The target is a phage terminase small subunit of the P27 family, from Lactobacillaceae.

Target sequence: MKSNNLSASPPDYLGGAARYMWRRIVPMLIEQYDVQKLDRTIVESLCINYQIMRLSYESIKEIGTQYETDGGLIKPNPAVSDIDKASKNLRSACDALGMTPKARVDLLDLAEPVDDGKNTMSQLKELMGDE

Starting minibinder: SDEIRRDLLDAAKFLLRRAKEKLEETKDEKARKKARKYIRFLSNFIDLVKSGKVTKKKTRKFISMANDIAVIVLS

Modelled complex:
């Protein structure tokens, strides 16, 4: 049988943090989990949920865990629950690929940008409860 | 910031493309109605981001809906 592995080159329609995530993780996913073309949408789900988590975290950094409405009420920032939801969807995608919880943590470590001033992925892991 | 705005735009464009593909791929009319609803929302959101008119409220709504949209269009 000829190889039917997923391409490490992300789809053209995937951009931003999701595109970065794809490039970082797919080589490992091929090597360790034999990820194939049929798994494309699962890997897309993994990458887009990673991007959603990052966008949610940026919202928390910018406005905090609460915000004031036009009427003066203080409400929770929905980004807090959005991180949790995206994290659960990311875990579901990892489970569908047969990954253990340890492998998921390692994958998120692999995706972390090399960055001296931002510890975004460590902070996201803390919010997700995966240490 | 410009990086966050570009990342929002890229996420919305990805979801819009997958929603359009879902609409073409499925014969289930309930799924097609959902895909049309998401396409309309995402198209409007993208226009707002491109024009610089997107609000914090609209951004929070997009981020919250993005999870639900991704589940549907990637399933």
């Amino acid at each position: 049988m000829k190889s039917n592995n997923l391409s490490a080159s992300p789809p053209d329609y995937l951009g931003g943090a999701a595109r970065y995530m794809w490039r970082r993780i797919v080589p490992m996913l091929i090597e360790q989990y034999d990820v194939q073309k049929l798994d494309r949408t699962i890997v897309e789900s993994l990458c887009i949920n990673y991007q959603i988590m990052r966008l949610s975290y940026e919202s928390i950094k910018e406005i905090g865990t609460q915000y004031e409405t036009d009427g003066g009420l203080i409400k929770p920032n929905p980004a807090v629950s959005d991180i949790d939801k995206a994290s659960k969807n990311l875990r579901s995608a990892c489970d569908a690929l047969g990954m253990t919880p340890k492998a998921r943590v390692d994958l998120l470590d692999l995706a972390e940008p090399v960055d001296d001033g931002k510890n975004t992925m460590s902070q996201l892991k803390e919010l997700m409860g995966d240490e | 910031s410009d990086e966050i705005r570009r990342d929002l735009l890229d996420a919305a464009k990805f979801l819009l493309r997958r929603a359009k593909e879902k609409l073409e791929e499925t014969k289930d009319e309930k799924a097609r109605k959902k895909a049309r609803k998401y396409i309309r929302f995402l198209s409007n959101f993208i226009d707002l981001v491109k024009s610089g008119k997107v609000t914090k409220k609209k951004t929070r709504k997009f981020i919250s809906m993005a999870n639900d949209i991704a589940v549907i269009v990637l399933s």

All structures and binding outcomes here are computed predictions of the interface, and none has been tested by experiment.

## Mutant 1: D7H

Relative to the parent sequence, D7H is predicted to bind far worse. In the binder's first helix, D7 hydrogen-bonds to the target's A17 backbone and to Q51, and rests against L55. The mutant finds no reliable binding position. A compact carboxylate is well suited to accepting hydrogen bonds, and a bulkier histidine ring probably cannot reproduce that geometry.

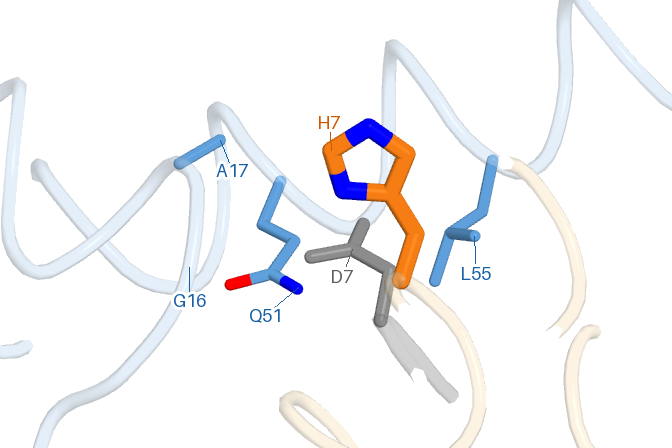
D7H beside target G16, A17, Q51 and L55, with the old side chain gray, the new one orange and target residues blue. In every panel, a dashed line is a polar contact in that particular model; the text goes by what most predictions agree on, which may be fewer bonds.

## Mutant 2: F14K+V71T

With F14K+V71T present, the binder's hold is expected to loosen sharply. Binder F14 lies against target Y13, L14, E44 and I48, while V71, in the third helix, only grazes target N89. No convincing complex forms. A charged lysine on that largely nonpolar patch is the likelier cause, though the substitutions are not separated.

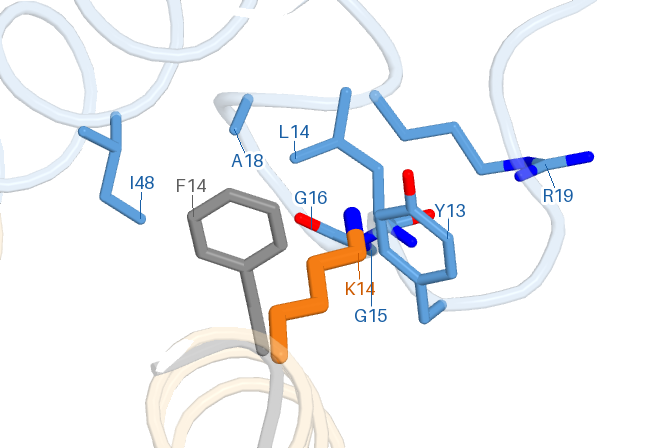
F14K laid onto the parent's pose, near target Y13, L14 and I48.

## Mutant 3: F14I+R60V

The predicted effect of F14I+R60V on binding is strongly negative. Isoleucine keeps binder position 14 hydrophobic but gives up the ring. Valine is much shorter than R60, which reaches from the third helix to target Y67 and P78. The mutant's placement is too uncertain to show which loss matters.

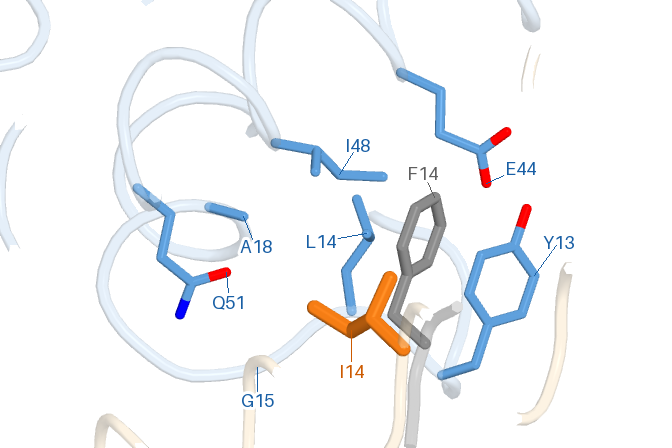
F14I with target Y13, L14, E44 and I48.

## Mutant 4: R18Y+R60L

R18Y+R60L versus the parent sequence: much weaker in the prediction. Binder R18 touches target Y13 and forms a salt bridge with E44, although it also sits near the like-charged R40. Tyrosine cannot keep that bridge, and leucine at 60 has less reach toward target Y67 and P78. The mutant does not dock convincingly, and either substitution could be responsible.

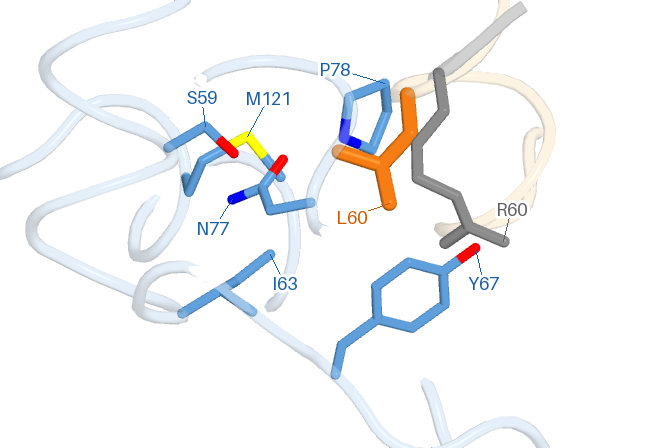
R60L with target I63, Y67 and P78.

## Mutant 5: L8R+D68S

The binder receives L8R+D68S, and the outcome is a steep decline in predicted binding. Its L8 makes a hydrophobic contact with target L55, and its D68 pairs with target K85. The mutant puts a charge at the first site and removes one from the second. Either could explain why no dependable complex emerges.

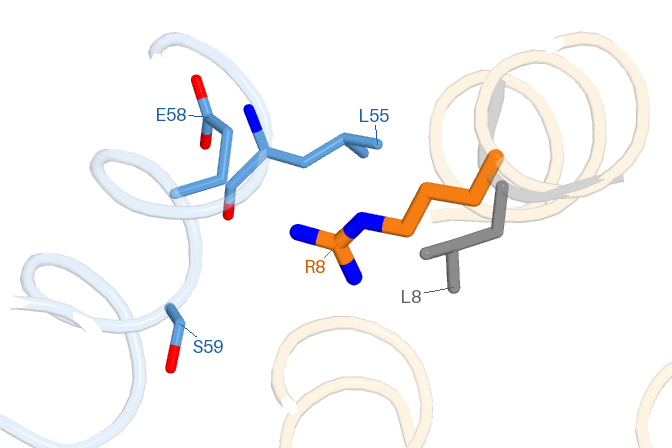
L8R laid onto the parent's pose, near target L55, E58 and S59.

## Mutant 6: I63Y+A66Y

When I63Y+A66Y is applied, modelled binding weakens greatly. In the binder's third helix, I63 fits against target L55, S56 and D82, and A66 against target I52. The mutant has no clear bound position. Two tyrosines probably add more bulk than these closely apposed helices can accept, though one alone might be tolerated.

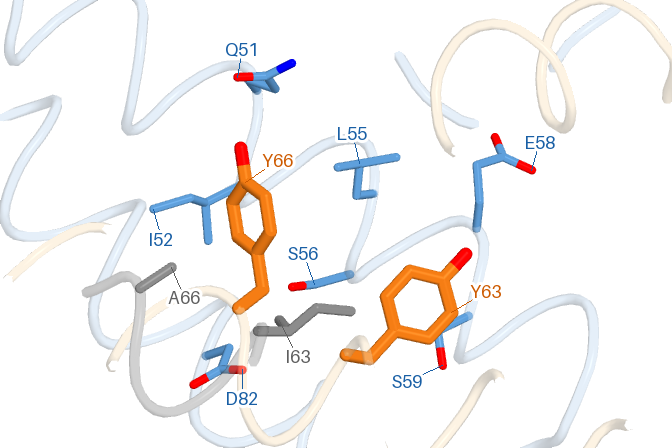
I63Y+A66Y with target I52, L55, S56 and D82.

## Mutant 7: S64H+L74F

Relative to the parent sequence, S64H+L74F is predicted to bind better. Binder S64 offers only a hydrogen bond to target D82. Histidine keeps that bond, adds a backbone one, and lies against target P78 and D82. Near the end of the same helix, L74 reaches only target S45, whereas phenylalanine spreads across T41, E44, S45 and I48.

Binder R18 loses its touch on target Y13, and binder N67 its packing against target A86. Both new rings plausibly cover previously unused surface, but their shares of the gain are unknown. This mutant becomes the parent sequence.

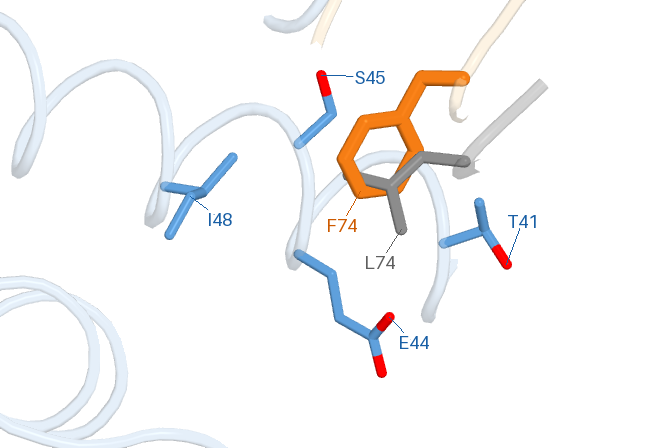
L74F with target T41, E44, S45 and I48.

## Mutant 8: D10S+I63L

With D10S+I63L present, the binder's hold is expected to tighten. Binder D10 touches target G15 and hydrogen-bonds to the G16 backbone. Serine stays against G15 and bonds instead to the G15 backbone and to Q51. Nearby, binder D7 gains contact with target G16 and a backbone bond to Q51.

Binder L63 keeps target L55 but gives up S56, and H64 slips off target P78. The richer polar network suggests that the smaller serine lets the first helix seat more closely, although leucine may also contribute. Both substitutions are carried forward.

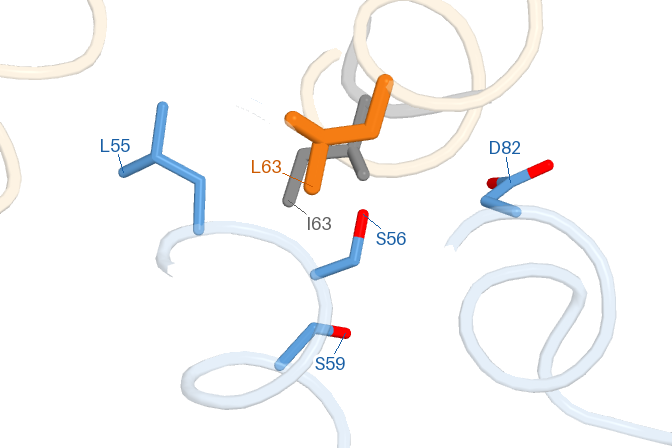
I63L with target L55, S56, S59 and D82.

## Mutant 9: L8Y

The predicted effect of L8Y on binding is roughly neutral. Tyrosine meets target L55 as the binder's leucine does, and finds no further partner. The position appears to have room for a ring without profiting from it. The parent keeps L8.

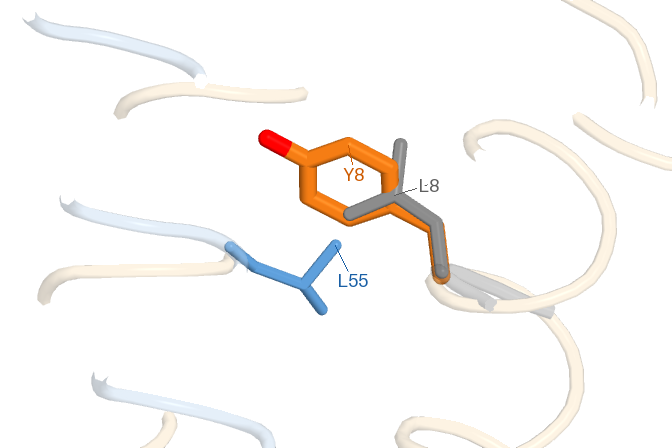
L8Y beside target L55.

## Mutant 10: R18Y

R18Y versus the parent sequence: predicted to be much weaker. The binder's salt bridge to target E44 disappears, and tyrosine makes no lasting contact in its place. Binder F74 also loses target E44 and I48, which suggests that the arginine helps hold this end of the interface together. R18Y may therefore have been enough to account for mutant 4.

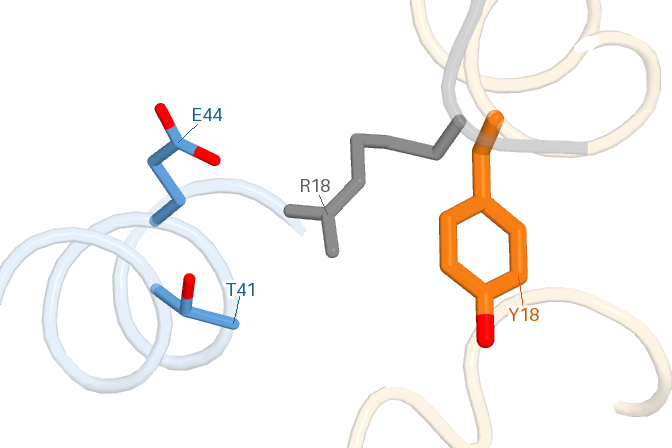
R18Y near target T41 and E44.

## Mutant 11: D7T+R60I

The binder receives D7T+R60I, and the outcome is a large decline in modelled binding. Threonine stays against target Q51 and L55 and keeps the backbone bond to Q51. However, it loses the aspartate's side-chain bonds to target A17 and Q51, along with the G16 contact. Isoleucine at 60 trades target Y67 for target I63 while retaining P78.

Elsewhere, binder A11 leaves target Q51 and binder H64 regains target P78. Given mutant 1, the broken network at position 7 is a likely cause, but R60I cannot be excluded.

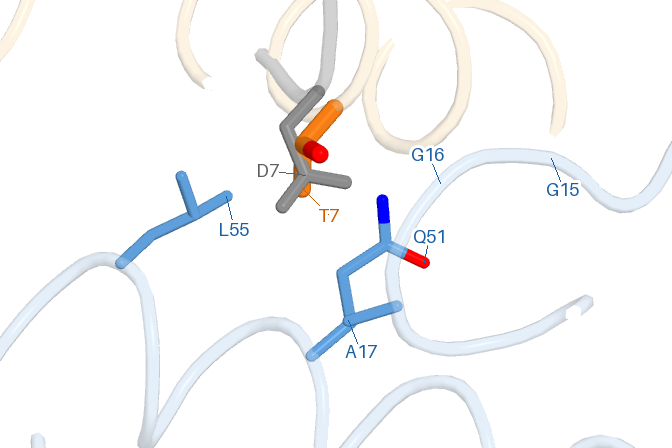
D7T with target G16, A17, Q51 and L55.

## Mutant 12: N67P

When N67P is applied, predicted binding strengthens. In this parent, binder N67 hydrogen-bonds to the backbone of target D82 and A86 and touches K85. Proline gives up those bonds but nestles among target I52, D82, K85 and A86, while its backbone bonds to N89. Binder L15 now reaches target I48, and H64 returns to target P78.

Proline usually disrupts a helix, so the result is unexpected. Its compact nonpolar ring may fill this hollow well enough to bring both binder helices closer to the target. N67P joins the parent sequence.

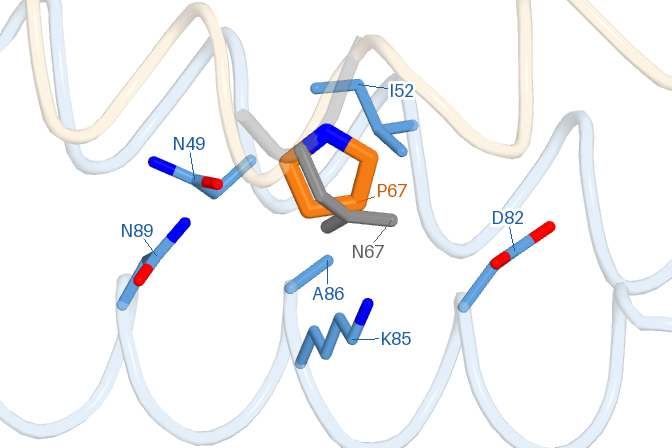
N67P with target I52, D82, K85, A86 and N89.

## Mutant 13: K56M+P67N

Relative to the parent sequence, K56M+P67N is predicted to bind far worse. Methionine still touches target E62 but cannot form the salt bridge that binder K56 makes. Restoring asparagine at 67 brings back its earlier hydrogen bonds, at the expense of the proline's snug fit and of binder L15's contact with target I48. Undoing mutant 12 probably explains part of the drop, and the lost charge pair may add to it.

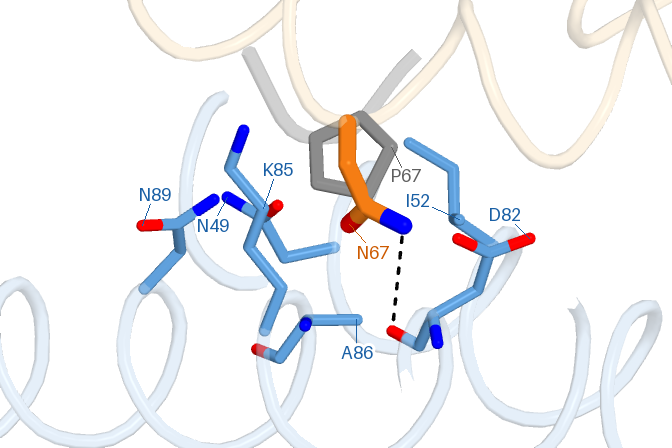
P67N with target I52, D82, K85, A86 and N89.

## Mutant 14: L15M+H64N

With L15M+H64N present, the binder's hold is expected to loosen. Methionine at binder position 15 meets target I48 just as leucine does. Asparagine at 64 retains a hydrogen bond to target D82, but loses the histidine's backbone bond and its packing against P78 and D82. This points toward H64N and suggests that the ring offers more than a hydrogen bond, though neither substitution is tested alone.

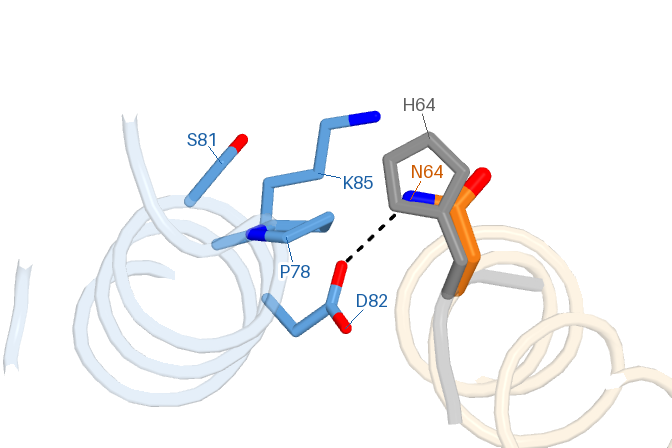
H64N with target P78, S81, D82 and K85.

## Mutant 15: S10E+F14W

The predicted effect of S10E+F14W on binding is strongly negative. The binder shifts on the target. Glutamate has no stable partner where S10 met target G15 and Q51. Tryptophan leaves the patch around target Y13 and I48 for L127 and M128, near the target's C-terminus. Binder D7 also loses its G16 contact and its side-chain bonds to A17 and Q51. Both new residues are larger, and either may crowd the first helix out of its site.

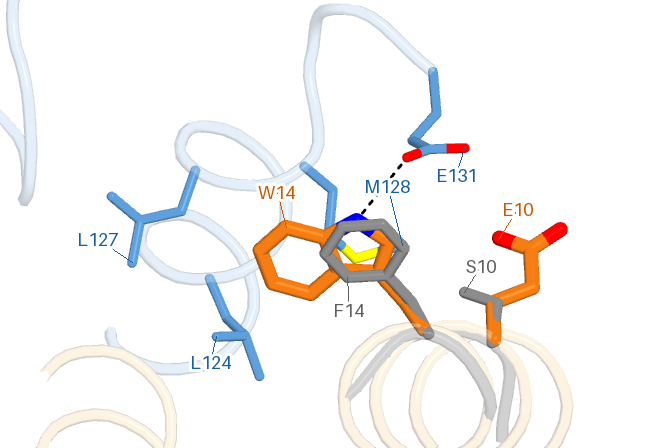
S10E+F14W with the old binder laid onto the new pose, near target L124, L127, M128 and E131.

## Mutant 16: A70N

A70N versus the parent sequence: about equivalent in the prediction. Binder A70 only brushes target N49 and N89. Asparagine settles against N49 and hydrogen-bonds to it, while binder R60 loses target Y67. The new bond may only repay that loss or the cost of shedding water from an amide. The parent keeps A70.

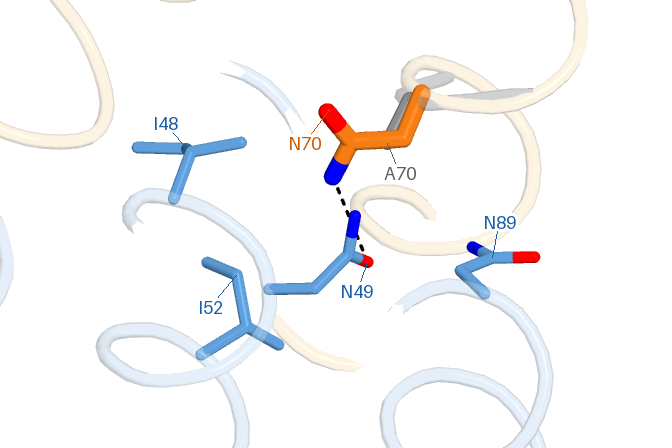
A70N with target I48, N49, I52 and N89.

## Mutant 17: F14I+A66S

The binder receives F14I+A66S, and predicted binding is essentially unchanged. Isoleucine keeps target L14 and I48 but no longer reaches Y13 or E44. Serine sits against target I52 as alanine does, and binder D7 loses its packing against target Q51.

An aromatic ring at 14 therefore seems dispensable in this parent. That casts suspicion on R60V in mutant 3, although the earlier parent may have depended more on F14. Neither substitution is kept.

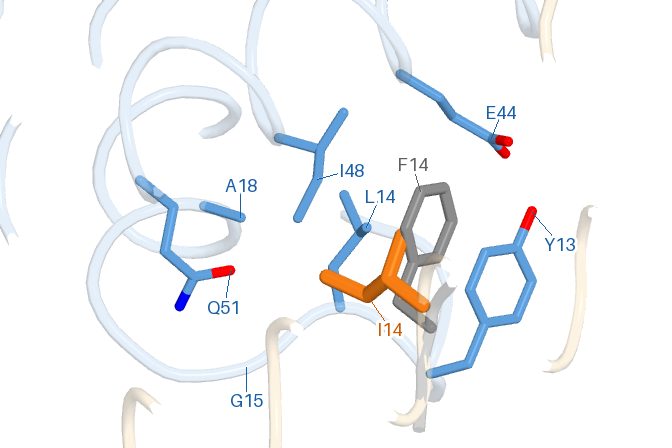
F14I with target Y13, L14, E44 and I48.

## What the target wants

The best design is mutant 12, which carries D10S+I63L+S64H+N67P+L74F. It is predicted to bind far better than the starting minibinder, with a confidently modelled interface.

Final sequence: SDEIRRDLLSAAKFLLRRAKEKLEETKDEKARKKARKYIRFLSNFIDLVKSGKVTKKKTRKFLHMAPDIAVIVFS

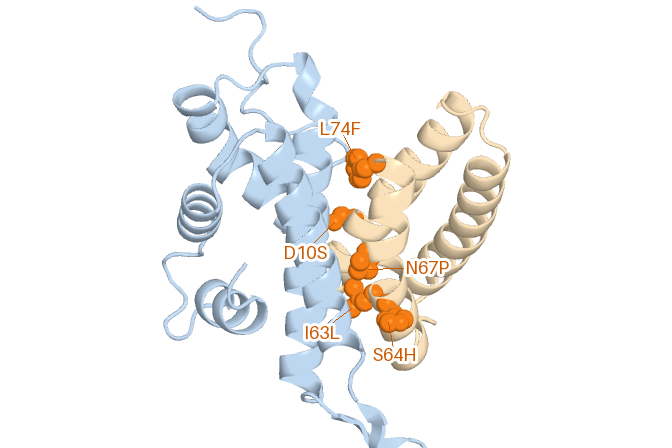
The whole final complex, with the target pale blue, the binder pale orange and the side chains that differ from the start as orange spheres.

In the binder's first helix, the predictions favor compact polar residues facing the target's G15 and G16 loop, A17 and Q51. Aspartate at 7 anchors this network, and serine at 10 complements it. Position 14 suits phenylalanine, or isoleucine in the later parent, against target L14 and I48. Leucine at 15 also meets I48, and either leucine or tyrosine at 8 covers target L55. Arginine at 18 is worth keeping, since tyrosine there is costly, although its bridge to target E44 is not among the final model's contacts.

In the third helix, the predictions favor a close fit: leucine at 63 against target L55, histidine at 64 against P78 and D82, a small residue at 66 against I52, and phenylalanine at 74 across T41, E44, S45 and I48. Proline at 67, between target I52 and A86, is the only gain traced to a single substitution. Binder K56 and D68 pair with target E62 and K85, and binder R60 reaches target Y67. Every mutant replacing one of those charged residues fares far worse, but always alongside another substitution, so keeping them is a precaution.

The clearest substitutions to avoid are D7H and R18Y. With less certainty, the predictions also disfavor lysine or tryptophan at binder position 14, glutamate at 10, arginine at 8, asparagine at 64, and paired tyrosines at 63 and 66. An extra hydrogen bond alone, as at position 70, need not improve predicted binding.